# Designing a minibinder for a fatty acid-binding protein

The target is the brain-like fatty acid-binding protein of Amphiura filiformis.

Target sequence: MAGAQETAEVKVMVNFSGTWKLEKSENFDELLKAMGVGFIARKAITGLKPEFTITQDENNFHIISKNRLQSRESRFKVGEEFREKHPLKDDVNRLLVTWEGDTLVQTPLDEGTKERADKMTRSLEDGKMIIRTYKGDIVATRTFVKS

Starting binder: MTEAERKFAEVYAEVVEDYPSFRDPVKKRYVRDKIFEGMDAAKMSREAMRRLIREVIRAIAENQ

All structures here are computed, and each effect comes from comparing predicted interfaces rather than from measurement.

## Design 1

Q: Is the binder change I35K one I'd regret ordering?

A: Probably; predicted binding gets far worse, so the starting binder remains the template, the best design so far. Binder Ile35 only grazes target Ile40, yet with lysine there the binder cannot be placed reliably. The isoleucine may support the binder's own fold.

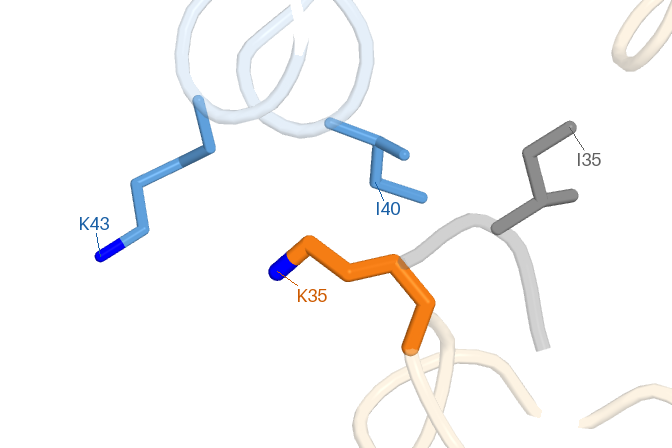
I35K is overlaid on the template's pose, with the old side chain gray, the new one orange, and target Ile40 and Lys43 blue. These views use one predicted model apiece and draw its polar contacts as dashes; the description keeps to bonds found in a majority of the models.

## Design 2

Q: What impact does R58K+I60E have on predicted binding strength?

A: It decreases sharply. In the template's third helix, Arg58 rests against target Leu88 and Ile60 against target Ala44; afterwards, no convincing complex emerges. Burying a charge beside alanine could be costly, though neither change is tested alone.

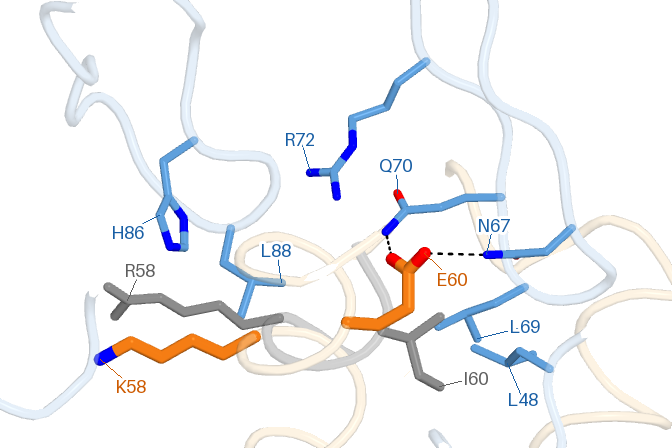
R58K+I60E is shown with target Leu48, Gln70 and Leu88.

## Design 3

Q: Would R58K+A59L+A61W+N63H hurt how this binder sticks?

A: Yes, it is predicted to hurt. Binder Trp61 and His63 reach more of the target, including His86 and Met35 respectively. However, binder Lys58 sits near the similarly charged target Lys89, and binder Tyr30 loses its packing against target Ala44, which may outweigh those gains.

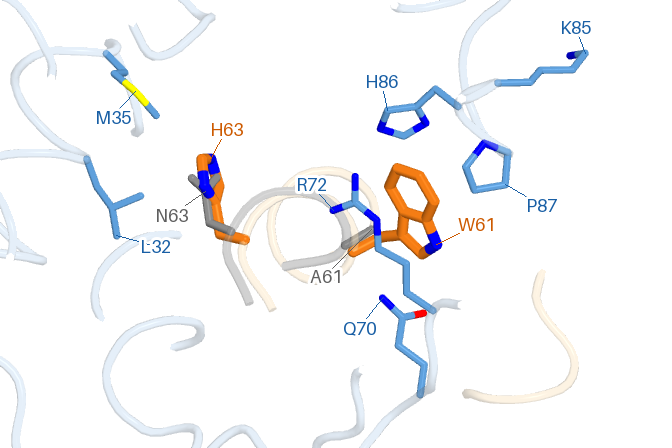
A61W+N63H appears among target Leu32, Met35, Arg72 and His86.

## Design 4

Q: Could K27M+I35R boost affinity?

A: No, predicted affinity falls steeply. Binder Lys27 and Ile35 only brush target Leu69 and Ile40, but their replacement leaves the binding arrangement uncertain. This echoes I35K, suggesting that positive charge suits position 35 poorly, although K27M may contribute.

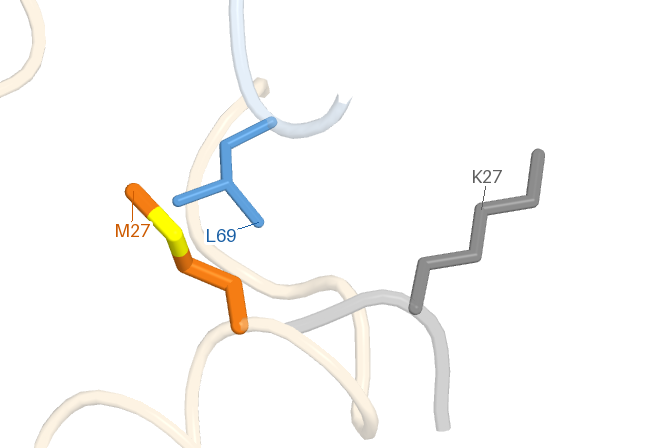
K27M is overlaid on the template's pose beside target Leu69.

## Design 5

Q: Would I regret ordering V26E+I60L?

A: No, predicted binding improves greatly, and this becomes the template. In the binder's second helix, Glu26 meets target Leu69, where valine had no lasting contact. Binder Leu60 keeps target Ala44, adds Ile45 and forms a backbone hydrogen bond to Gln70. Leucine's different branching may fit this nonpolar patch better, but the two changes share the credit. Elsewhere, binder Met39, Glu55 and Ala59 gain packing on target Ile40, Ala41 and Ile45, while the binder's tail releases target Leu32 and Asn67.

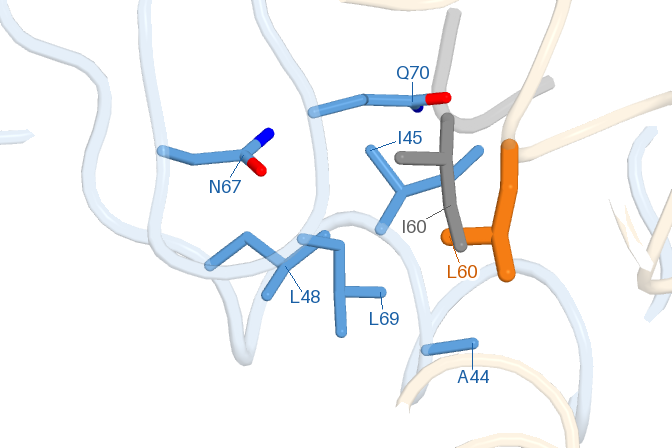
I60L is shown with target Ala44, Ile45 and Gln70.

## Design 6

Q: How does I35L+E55M affect predicted binding strength?

A: It drops a long way, and the complex becomes uncertain. Binder Glu55 hydrogen-bonds to the backbone of target Gly38, a role methionine fills poorly. Reshaping binder Ile35, near target Ile40, may also matter.

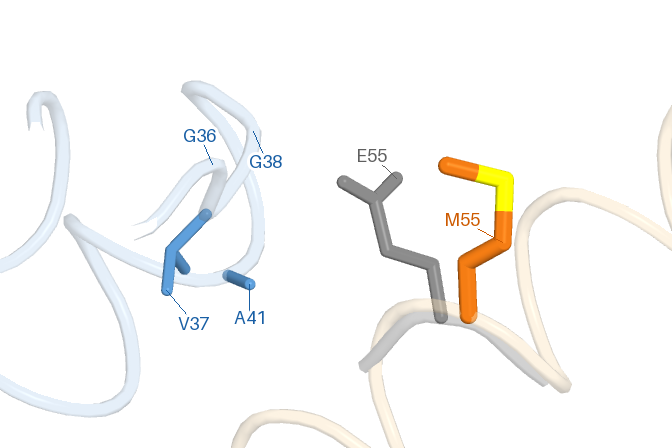
E55M appears beside target Val37, Gly38 and Ala41.

## Design 7

Q: Would G38E loosen the binder's hold?

A: Yes, it is predicted to. Gly38, in the binder's second helix, hardly reaches target Ile40, whereas glutamate lies against target Phe39 and Ile40. Those greasy neighbours probably offer a charged group little in return for lost water.

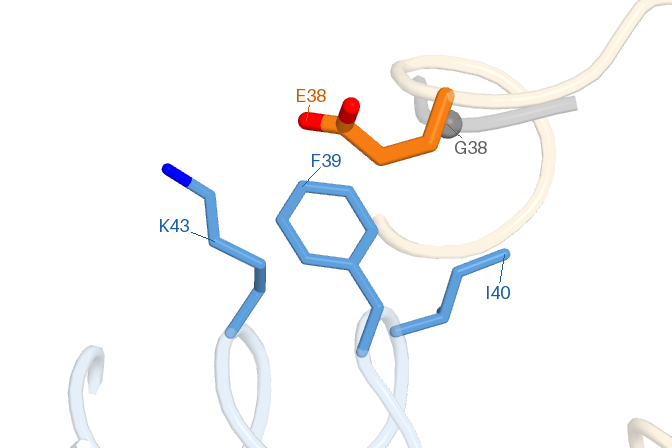
G38E is shown with target Phe39, Ile40 and Lys43.

## Design 8

Q: Could Y19F+Y30F+I35V+E62L strengthen binding?

A: No, modelled binding is much weaker. Binder Phe30 keeps tyrosine's packing but lacks the hydroxyl that bonds to the backbone of target Ala44. Binder Leu62 trades a hydrogen bond to target His86 for packing on Pro87 and Leu88, while binder Phe19 and Val35 make no consistent contact. A new salt bridge from binder Glu37 to target Lys43 apparently cannot compensate.

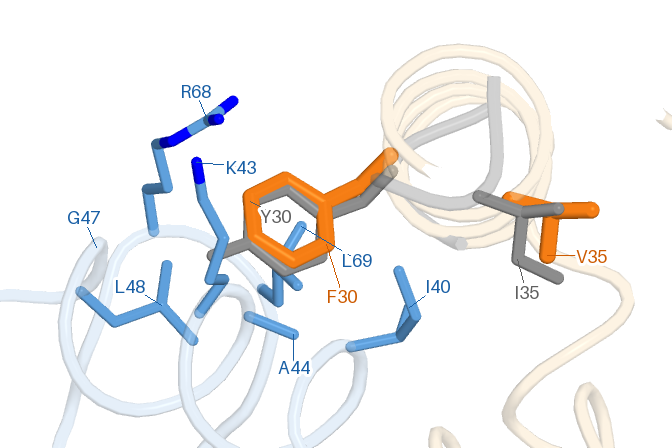
Y30F+I35V appears with target Ile40, Ala44, Leu48 and Arg68.

## Design 9

Q: Is E26D+Q64M an order I'd regret?

A: Probably; predicted binding gets far worse. The shorter binder Asp26 no longer reaches target Leu69, and binder Met64 leaves target Arg72 for Leu48 and Leu69. Despite some gains nearby, binder Met39 loses target Ile40, and binder Glu55 loses target Gly38 and Ala41. Side-chain length at 26 may matter, but either change could be responsible.

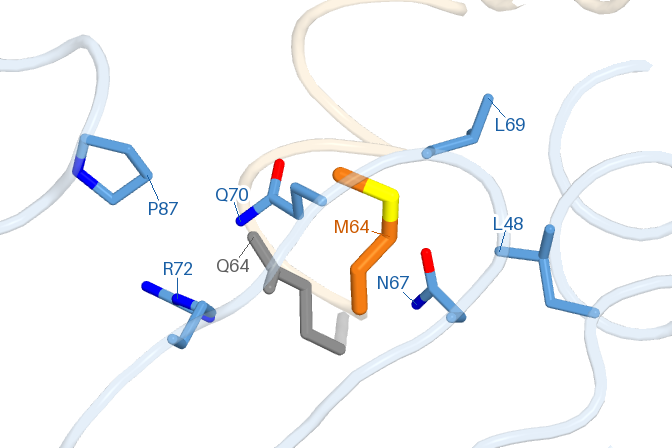
Q64M is shown with target Leu48, Leu69, Gln70 and Arg72.

## Design 10

Q: What does Y30I+E62T do to predicted binding strength?

A: It decreases greatly, leaving no dependable binding arrangement. Binder Tyr30 spans target Ala44, Leu48, Arg68 and Leu69, and binder Glu62 hydrogen-bonds to target His86. The shorter, branched replacements probably cannot cover those distances.

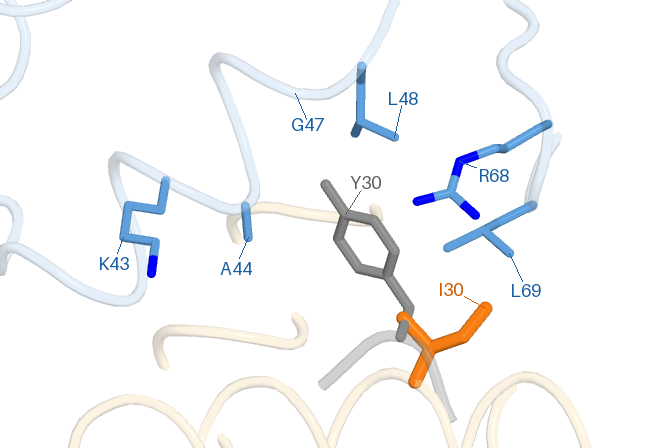
Y30I appears among target Ala44, Leu48, Arg68 and Leu69.

## Design 11

Q: Would Y19N+K27E hurt binding?

A: Yes, it is predicted to hurt badly. Binder Asn19 only skims target Leu88, against which tyrosine rests, and binder position 27 moves from target Leu69 to Arg68. The whole binder shifts and makes some new contacts, but its Tyr30 loses the hydrogen bond to target Ala44, a possible reason for the decline.

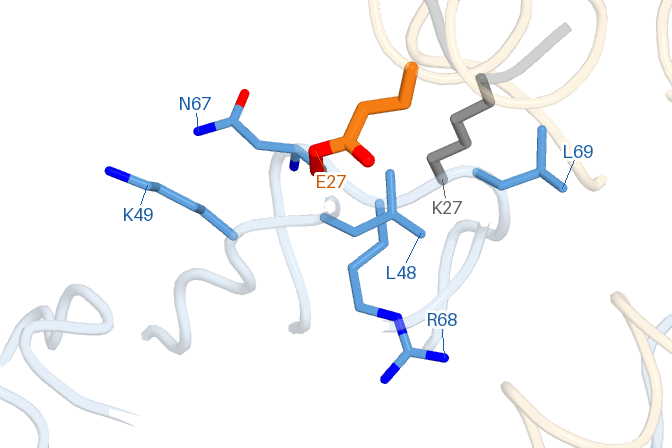
K27E is shown with target Arg68 and Leu69, the old binder overlaid on the new pose.

## Design 12

Q: Could K27R+R58Y+A59L+E62Q raise affinity?

A: No, expected affinity is far lower. Binder Arg27 gains a hydrogen bond to the backbone of target Leu69, and binder Tyr58 and Leu59 add target His86 and Val37. Binder Gln62 exchanges target His86 for a backbone bond to Arg72, and binder Asn63 leaves target Ile45. These mixed contacts do not explain so large a fall.

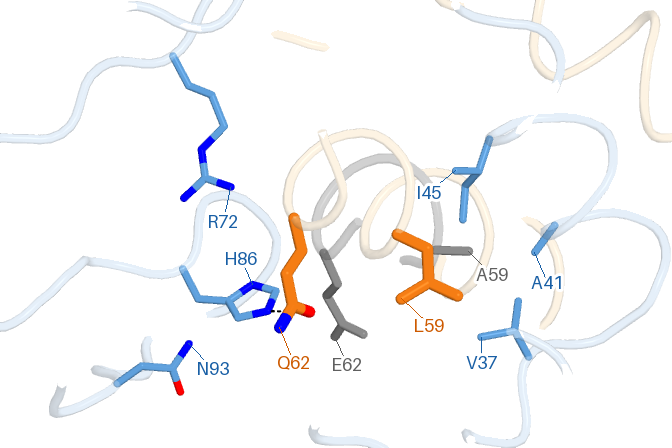
A59L+E62Q appears with target Val37, Ile45, Arg72 and His86.

## Design 13

Q: Would I be sorry to have ordered F22W?

A: No, predicted binding improves, and the change joins V26E+I60L in the template. Phe22, in a binder loop, scarcely meets target Gln70; tryptophan settles against it. The larger ring probably closes a gap, outweighing the lost packing between binder Glu55 and target Ala41.

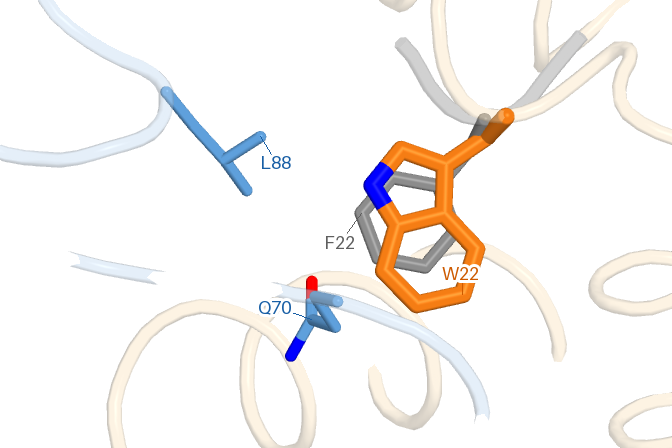
F22W is shown with target Gln70 and Leu88.

## Design 14

Q: What is the impact of R58E on predicted binding strength?

A: It is essentially unaffected, so the template stays. Either side chain lies against target Leu88. Removing the positive charge near target Lys89 brings no evident benefit, suggesting that charge matters little here.

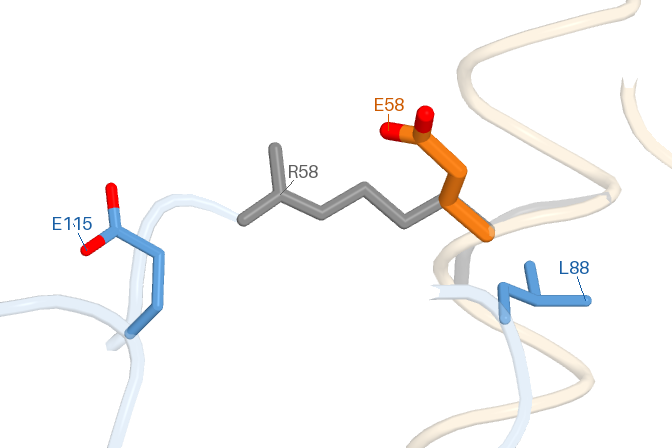
R58E appears with target Leu88 and Glu115.

## Design 15

Q: Would Y30E+A59F weaken the binder's grip?

A: Yes, a severe loss is predicted, with no credible placement on the target. Glutamate removes binder Tyr30's ring and brings charge toward target Ala44 and Leu48. Phenylalanine may also crowd the spot where binder Ala59 meets target Ile45.

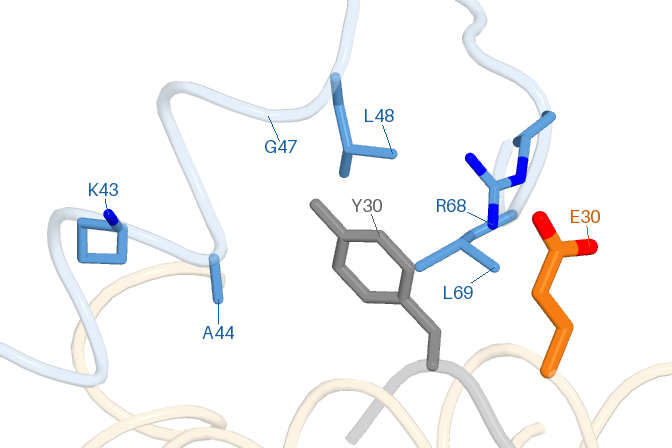
Y30E is overlaid on the template's pose near target Ala44, Leu48 and Arg68.

## Design 16

Q: Could R58E+A61I+E62M+N63Y boost affinity?

A: Yes, predicted affinity rises, and all four changes enter the template. Where binder Asn63 meets only target Ile45, tyrosine also reaches Leu32, Met35, Val37 and Glu115, hydrogen-bonding to the backbone of Glu115. Binder Met62 gives up the hydrogen bond to target His86 but lies along His86, Pro87 and Leu88. Binder Glu58 and Ile61 keep their predecessors' packing. Broader nonpolar coverage plausibly offsets contacts lost by binder Tyr19, Ala59 and Gln64, though no single change can be credited.

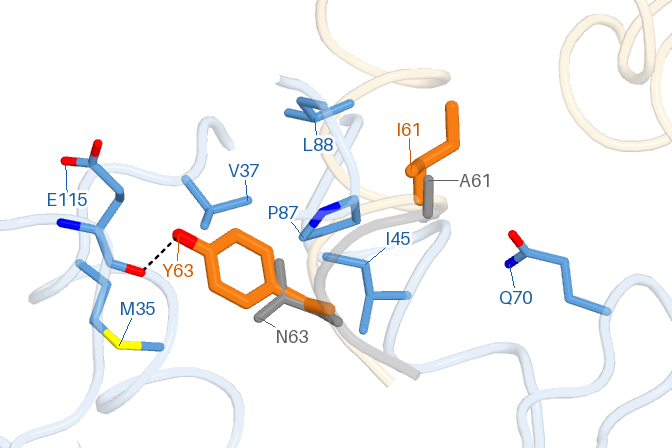
A61I+N63Y is shown with target Met35, Val37, Ile45, Pro87 and Glu115.

## Design 17

Q: Is M62Q+Q64T something I'd regret ordering?

A: Not really; predicted binding is about the same, and the template is kept. Binder Gln62 retains only target Leu88, and binder Tyr63 loses packing on target Glu115. Binder Thr64 swaps hydrogen bonds to target Ser65 and Arg142 for Gln70 and Arg72, and touches Ile45 and Leu48. Gains and losses may cancel.

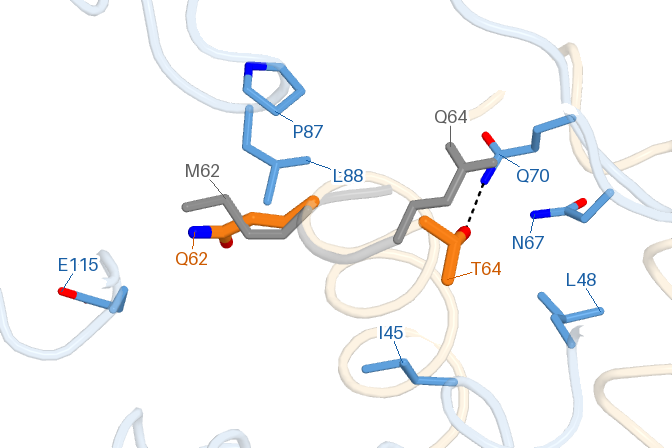
M62Q+Q64T appears with target Ile45, Leu48, Gln70 and Leu88.

## What the predictions favor

Design 16 is the best overall, with far better predicted binding than the start. It carries F22W+V26E+R58E+I60L+A61I+E62M+N63Y.

Final binder: MTEAERKFAEVYAEVVEDYPSWRDPEKKRYVRDKIFEGMDAAKMSREAMRRLIREVIEALIMYQ

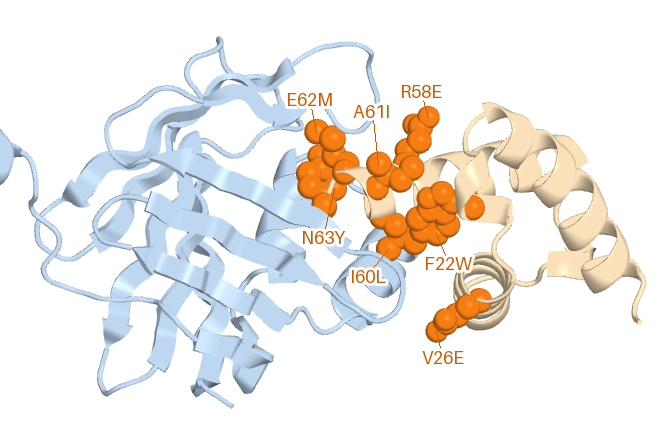
The final complex shows the target in pale blue and the binder in pale orange, with side chains that differ from the start as orange spheres.

The predictions favor broad nonpolar packing secured by hydrogen bonds involving backbone atoms. Against target Arg68 to Gln70, they prefer tryptophan at binder position 22 and glutamate at 26, which forms a salt bridge with target Arg68. Binder Tyr30 appears central, supplying both a ring and a bond to target Ala44, although it is never changed alone.

Along target Gly38 to Ile45, they favor the binder's hydrophobic Leu52, Val56 and Leu60, with Glu55 as a hydrogen-bond acceptor. Nonpolar binder residues at 61 and 62 suit target Pro87 and Leu88, and binder Tyr63 suits the patch around target Met35. Binder positions 58 and 64 tolerate some variation.

The predictions argue against glutamate at binder position 38, and against combinations that put charge at 60 or replace Tyr30. They also favor keeping binder Ile35, despite its slight contact, and give no assurance that extra contacts alone make a better design.